# Side-chain replacements in a minibinder against a Hyphomicrobium cyclic nucleotide-binding domain-containing protein

Target sequence: MAIDALVKPFLLLPLFQGLKPLQLTEIVRRADRIIYRPGDVIIEEDQPGEAAIIIVSGEAVRLQNDEPGNAAQPIAEGSMIGELAMLVETVHASTIVARTTVKALRLTRSEMHEAMADDPRLADHLTQKITARLHRLAQELRSVDQALADIAGIEAIVQAQVPPAFTASPLH

Starting binder, 71 residues: QEDDDDDEDEYEERYRRLKDEFFALFDFIEEIKSKTDPKDKKFIEIILEILDVLAYFKEYDKAEEILREFQ

A model of the two together, with the target as the first chain:
């Protein structure tokens, strides 16, 4: 099986964007090749994550707990499942099941940490990507925090204007 | 008046998810910071943002741990 064919799905992944071909090839060599059959559980909610799963071919679905109106969320080829689990200890937030036969690559946390130890430029690259994402998350947190403060302020104004006999609903 | 808090609940859930992701990325920074120059300006900036978020969540023990490790 040609390593170059397995590298192509990685080129569009945000964490790996900008890596040199040799670095991507090394990551692919460290990955386990896994085949899931329809109905196989790829990750299970509330279980410890230790690896990322990259879908090379096939289709998976993310199950939505306790919401009968929600369809299972499809996960297409080229998707990375459990991106952070290959870097840090995490717990899976949802269950993902193979809908078709899925050919996947599994990147364990131990293999990724060994790759970073062997190649400081890979470690620098991943740190840079995660730092940029953390910066964006901090901006989003401030934005959502402001929205919550605005909602609270509107509710306080409405509550002060409504006699106590009326229970005013929060404005949303 | 049923669940009149639906929009506020949506923002609270989004905030919770963003917070969980932020702490997961914080864990990544902790696990590889021995491989990163602790005086890199970009790295210092993100640590300061982490400290601001930790203070918002009143996670003072974690904040002190980070400050100790960067001395």
């Amino acid at each position: 099986m040609a390593i170059d064919a397995l590298v192509k799905p990685f080129l569009l992944l945000p964490l790996f964007q900008g890596l040199k071909p040799l670095q991507l090839t090394e990551i692919v060599r460290r990955a386990d090749r896994i085949i899931y059959r329809p109905g196989d559980v790829i990750i299970e909610e509330d279980q410890p994550g230790e690896a990322a799963i990259i879908i090379v071919s096939g289709e998976a679905v993310r199950l939505q707990n306790d919401e009968p109106g929600n369809a299972a969320q499809p996960i297409a080829e080229g998707s990375m499942i459990g991106e952070l689990a290959m870097l840090v200890e995490t717990v899976h937030a949802s269950t993902i099941v193979a809908r078709t036969t899925v050919k996947a690559l599994r990147l364990t946390r131990s293999e990724m940490h060994e790759a970073m130890a062997d190649d400081p430029r890979l470690a620098d690259h991943l740190t840079q990507k995660i730092t940029a994402r953390l910066h964006r998350l901090a901006q989003e947190l401030r934005s959502v925090d402001q929205a919550l403060a605005d909602i609270a302020g509107i509710e306080a104004i409405v509550q002060a204007q409504v006699p106590p006999a009326f229970t005013a609903s929060p404005l949303h | 008046q049923e669940d009149d808090d639906d929009d506020e609940d949506e923002y609270e859930e989004r905030y919770r998810r963003l917070k969980d992701e932020f702490f997961a990325l914080f864990d990544f920074i902790e696990e590889i910071k021995s491989k990163t120059d602790p005086k890199d300006k970009k790295f210092i900036e993100i640590i300061l943002e982490i400290l601001d978020v930790l203070a918002y969540f009143k996670e003072y023990d974690k904040a002190e741990e980070i400050l100790r490790e960067f001395q």

The site on this Hyphomicrobium protein was mostly helical. The binder's first helix ran along a hydrophobic strip formed by target L134, L137, L141, V144, L148 and I151 and reached a patch around L84, L87, V88, L126 and I130. Its second helix made hydrogen bonds to target H135 and D145.

All structures and effects on binding were computed from models of the interface, not measured. Each trial made replacements in the best binder so far, the incumbent, and was compared with it.

## 1. F22H/F28Y

F22H/F28Y was predicted to weaken binding greatly. Binder F22 had rested on target L134, L137 and L141, and F28 on L87, V88, L126 and I130. The variant could not be placed reliably on the target. Both replacements added polar groups at hydrophobic sites, a plausible cost, although their effects could not be separated.

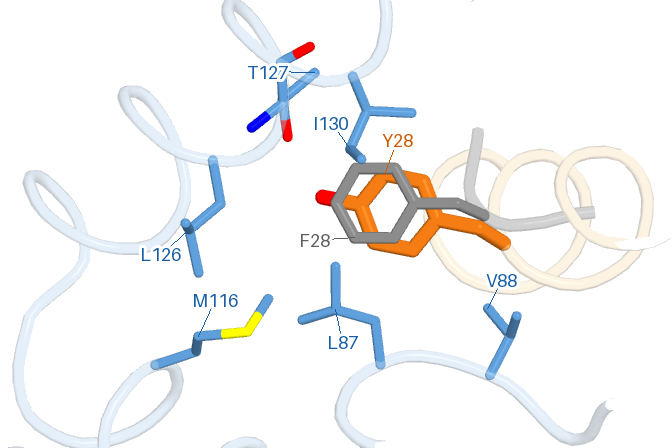
F28Y near target L87, V88, L126 and I130, with the old side chain in gray, the new one in orange and target residues in blue. Dashes in these pictures mark polar contacts in a single prediction; the text goes by what most predictions agree on, which may be fewer bonds.

## 2. E21M/A24E

The E21M/A24E variant was predicted to bind much more weakly, and its position on the target was uncertain. Binder E21 had formed a salt bridge with target R133 and touched L137, while A24 had only grazed L84 and V88. Methionine cannot make that bridge, and glutamate may have been too long for position 24.

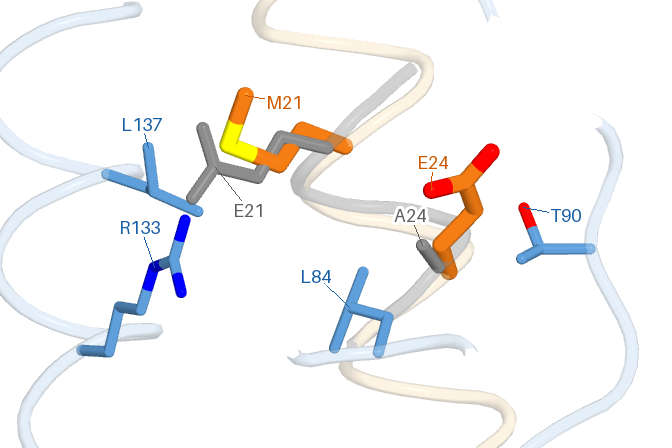
E21M/A24E with target L84, T90, R133 and L137.

## 3. F22H/I50F

F22H/I50F was predicted to weaken binding. Binder F22 and I50 had both leaned on target L134, and no dependable model of the new complex emerged. Histidine at 22 had now appeared in two unfavorable variants, suggesting that a small polar ring suited these leucines poorly. The bulkier F50 may also have contributed.

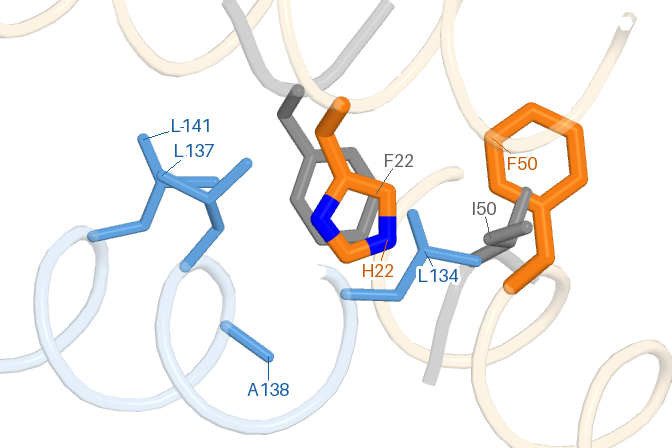
F22H/I50F with target L134, L137, A138 and L141.

## 4. E8L/Y11W/E49L

E8L/Y11W/E49L left predicted binding about the same. Binder L8 kept the contact with target I151 and removed a negative charge near E155. W11 covered V144, A147, L148 and I151, as tyrosine had. L49 exchanged a hydrogen bond to target H135 for packing on L134 and H135, while binder I50 lost L134. The added hydrophobicity brought no net gain, and the incumbent was retained.

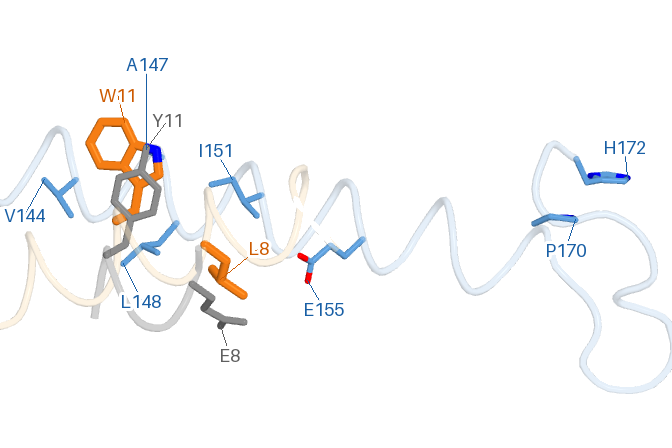
Y11W and E8L with target V144, A147, L148, I151 and E155.

## 5. E8R/F28H

For E8R/F28H, the prediction was much weaker binding, with no well-defined placement. Arginine at binder position 8 should have relieved any repulsion from target E155. Suspicion therefore fell more on H28, which offered a polar ring to target L87, V88, L126 and I130, but it was not tested alone.

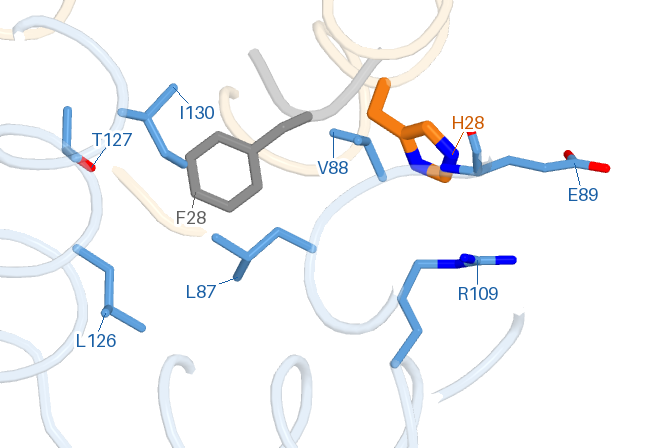
F28H with target L87, V88, L126 and I130.

## 6. Y11K/Y56E

Y11K/Y56E was predicted to weaken binding, and the modelled arrangement was unreliable. Binder Y11 had spread its ring over target V144, A147, L148 and I151, a surface that lysine would probably cover less well. Y56 had hydrogen-bonded to target D145, where glutamate would instead bring two acids together.

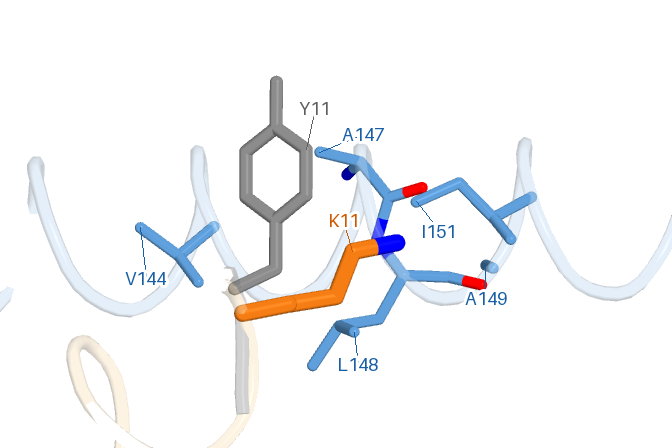
Y11K, laid onto the earlier design's pose, with target V144, A147, L148 and I151.

## 7. D5V/D7E

Predicted binding was essentially unchanged by D5V/D7E. Binder V5 removed a like charge near target E155 but found no lasting partner. The longer E7 reached target I151, which D7 had not, and binder E31 lost its hydrogen bond to H113. Neither replacement was kept.

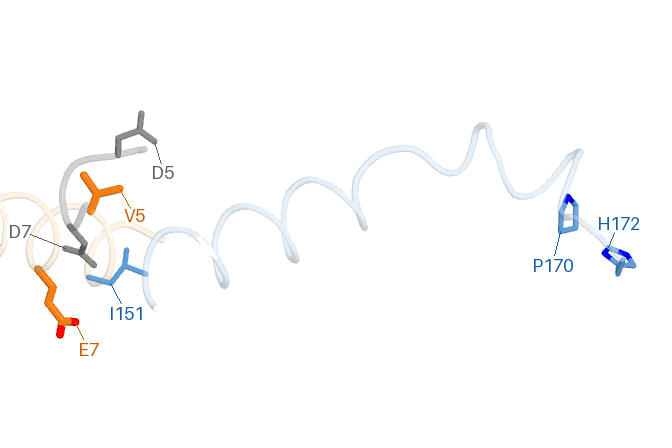
D7E and D5V with target I151, P170 and H172.

## 8. Y15R/F28M/K35Y

Y15R/F28M/K35Y was predicted to strengthen binding and became the incumbent. Binder R15 gave up tyrosine's packing on target L141, V144 and L148 for a salt bridge with D145. M28, flexible but still nonpolar, kept target L87 and I130 and exchanged V88 and L126 for E83 and L84. Where K35 had no regular partner, Y35 hydrogen-bonded to target H113 and lay against M116 and A117.

Nearby, binder A24, I32 and T36 gained contacts, while the salt bridge from E21 to target R133 disappeared. Wider coverage at this end of the helix may explain the gain, but no single replacement could be credited.

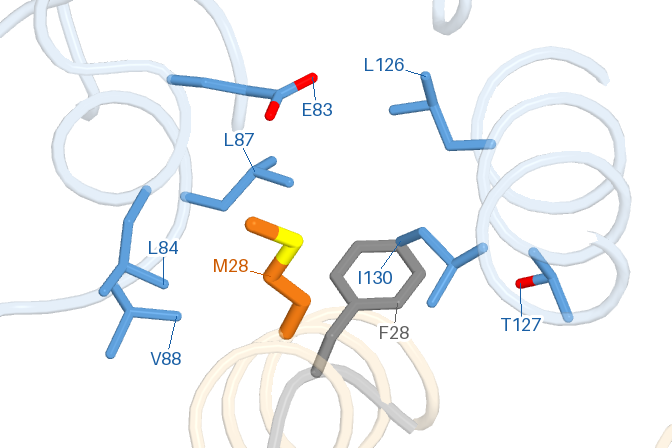
F28M with target E83, L84, L87, V88, L126 and I130.

## 9. L25W/E31L/E49K

The L25W/E31L/E49K variant was predicted to bind more weakly. Binder W25 reached target L15, E83 and L84 but left L134, and L31 traded V88 for L87 and M116. K49 kept only target H135 and put a positive charge on a helix bearing several arginines. Binder R14 also lost its salt bridge with target E140, and A24 and I29 lost packing. The new hydrophobic contacts apparently did not compensate.

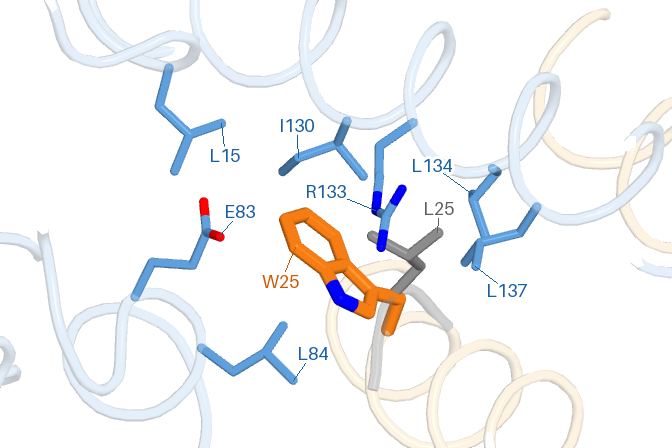
L25W with target L15, E83, L84, I130, R133 and L134.

## 10. E8A/L18M/E31D

E8A/L18M/E31D was predicted to weaken binding sharply. Binder E8 had touched target I151, L18 had sat on E140 and L141, and E31 had met V88 and H113. The shorter side chains at 8 and 31 may have fallen out of reach, but without a trustworthy model of the complex the cause remained unclear.

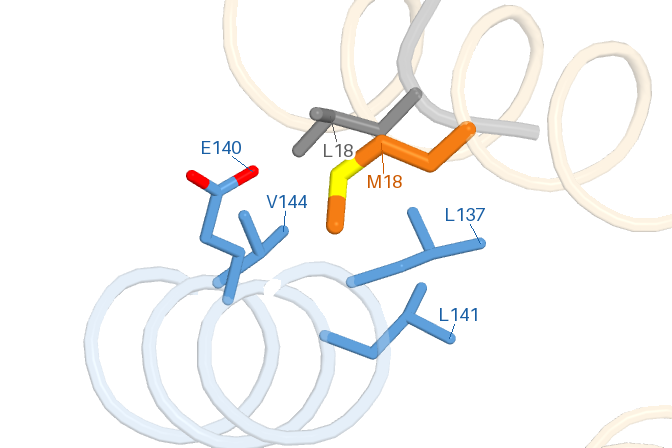
L18M with target L137, E140, L141 and V144.

## 11. L25N/I29F

The L25N/I29F variant was predicted to bind more tightly, and both replacements were carried forward. Binder N25 gave up leucine's contact with target I130, stayed against R133 and L134, and added a hydrogen bond to R133. F29 lay on target T127 and L134, whereas isoleucine had touched I130.

Binder R15 gained target L148, and M28 moved from I130 to V88. The pair plausibly divided the work, with an amide serving the arginine and a ring covering the leucine, though neither was tested separately.

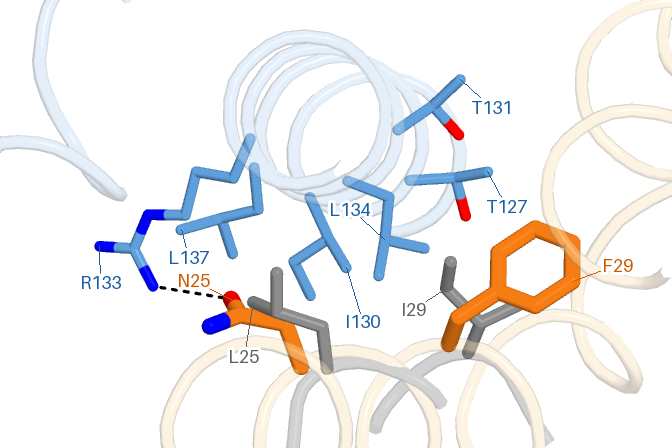
L25N/I29F with target T127, I130, R133 and L134.

## 12. E12R/F22Y

E12R/F22Y made little difference to predicted binding and was not adopted. Binder position 12 touched target L148 with either charge. Y22 kept target L134 and L137 but lost L141, and binder R15 and I46 also shed contacts. Position 22 thus appeared to tolerate a hydroxyl when the six-membered ring was preserved.

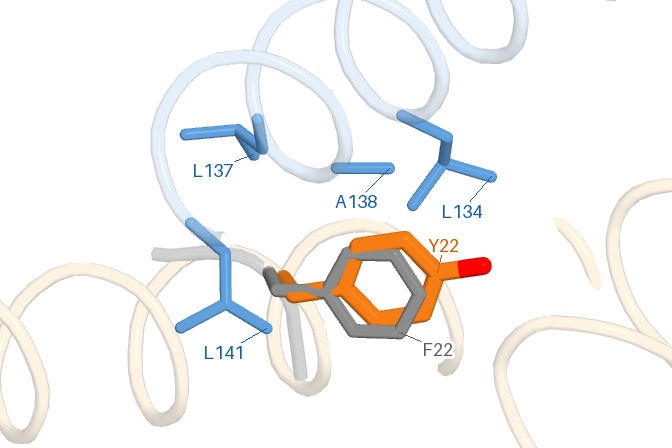
F22Y with target L134, L137, A138 and L141.

## 13. E21D/E49A/Y56E

Weaker binding was predicted for E21D/E49A/Y56E. Binder D21 still touched target L137, but A49 lost all of glutamate's contacts, including a hydrogen bond to H135 and a salt bridge with R142. E56 replaced the hydrogen bond to target D145 with a like-charge approach. The polar pairings of the second helix were the likely casualty, although packing by binder R15, F43 and I46 was also reduced.

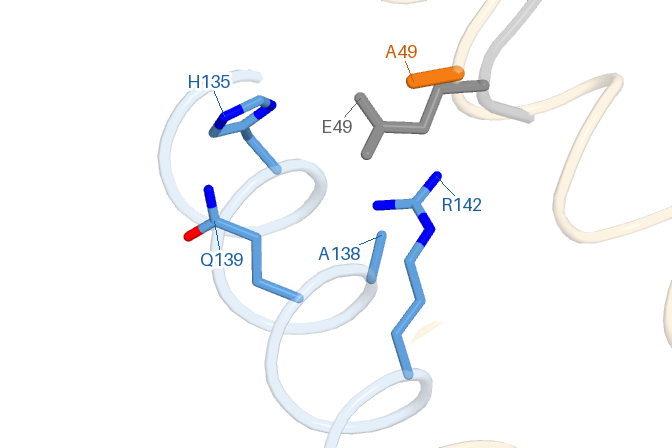
E49A with target H135, A138, Q139 and R142.

## 14. A24D/T36Y

A24D/T36Y was predicted to strengthen binding and became the incumbent. Binder D24 touched target L84, as alanine had. In the loop, T36 had simply rested on target A123 and D124. Y36 kept that packing and added hydrogen bonds to their backbone and to the side chains of D124 and T127.

Binder K42 also gained a salt bridge with target D124, while F29, I32 and E49 lost some packing. The contacts pointed to the tyrosine as the likelier contributor, without isolating it.

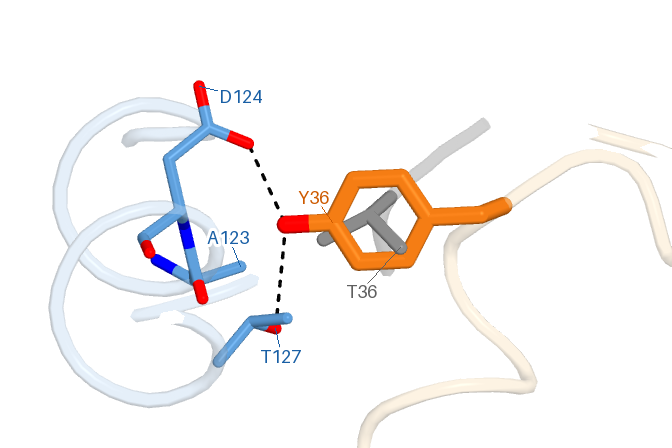
T36Y with target A123, D124 and T127.

## 15. Y11E/I32L/D52G

The Y11E/I32L/D52G variant was predicted to bind far more weakly. Of tyrosine's hydrophobic partners, binder E11 kept only target L148. G52 lost the salt bridge to target R142, and glycine may also have destabilized the helix. L32 left target T127 and gained L87 and M116, while binder Y36 lost its hydrogen bonds to the backbone of A123 and D124. Any of these disturbances could have contributed.

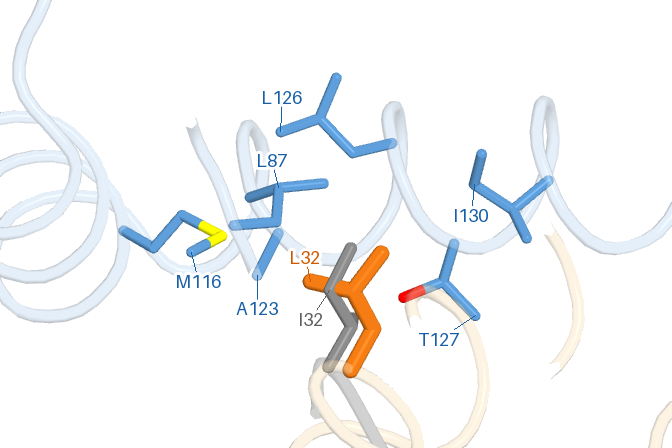
I32L with target L87, M116, L126, T127 and I130.

## 16. E31V/I32L

E31V/I32L was predicted to weaken binding. Binder V31 touched target L87 and V88 in place of H113. L32 again shifted from target T127 toward L87 and M116, and binder Y36 again lost its bonds to the target backbone. The repetition suggested that isoleucine's shape helped position the neighboring loop, although I32L was never made alone.

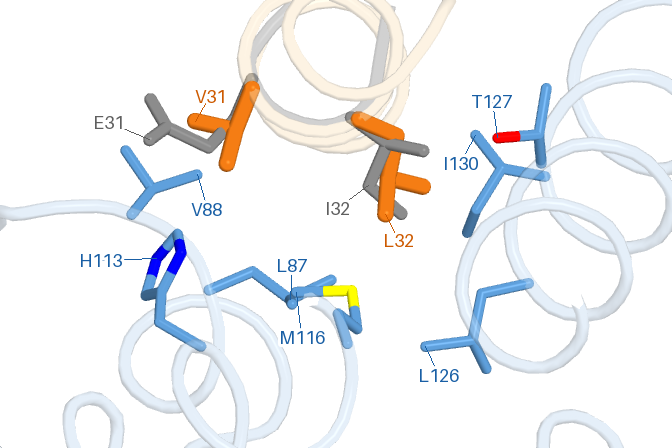
I32L and E31V with target L87, V88, H113, M116, L126 and T127.

## 17. D27A/I50T/D52Y

A large loss of binding strength was predicted for D27A/I50T/D52Y. Binder A27 still met target V88, and T50 lost only a marginal contact with L134. Y52 merely brushed target R142, with which aspartate had formed a salt bridge. Binder Y36 also lost hydrogen bonds to target A123 and T127. Both variants lacking D52 had fared very poorly, consistent with a role for its charge.

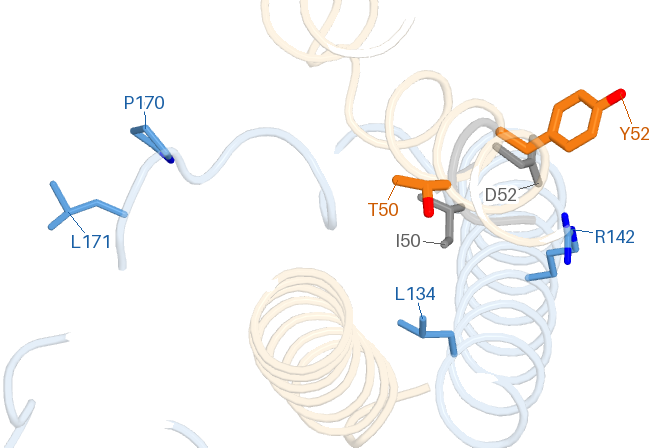
D52Y and I50T with target L134, R142, P170 and L171.

## The resulting design

The best design came from trial 14 and carried Y15R/A24D/L25N/F28M/I29F/K35Y/T36Y. It was predicted to bind far more tightly than the starting binder, and its interface was modelled with confidence.

Final binder: QEDDDDDEDEYEERRRRLKDEFFDNFDMFEEIKSYYDPKDKKFIEIILEILDVLAYFKEYDKAEEILREFQ

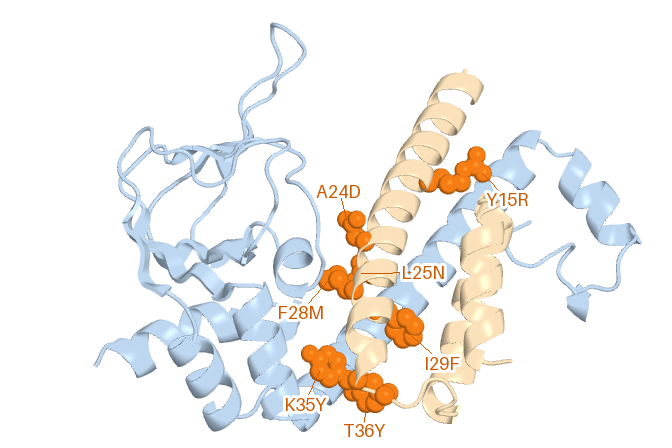
The whole final complex, with the target in pale blue, the binder in pale orange and side chains that differ from the start as orange spheres.

## What the predictions favor

The predictions favored nonpolar cover along the target's hydrophobic strip: a large aromatic at binder position 11 over target V144 to I151, leucine at 18 against L141, and six-membered rings at 22 and 29 against L134. On the adjoining patch, they favored methionine at 28 against target L84, L87 and V88, and isoleucine at 32 against L126, T127 and I130.

Around this core, they favored matched polar groups. Binder Y35 and Y36 combined packing with hydrogen bonds around target H113, A123, D124 and T127. Binder N25 paired with target R133, R14 with E140, K42 with D124, and Y56 with D145, while the acids E49 and D52 met R142.

Changes to avoid, by the same predictions, were histidine at binder position 22 or 28, a charge at 11, leucine at 32, an acid at 56 and loss of the acid at 52. Every variant that replaced E31 also fared worse. Extra hydrophobic contact was no guarantee of improvement, and because replacements were always combined, each preference for a single position remains an inference.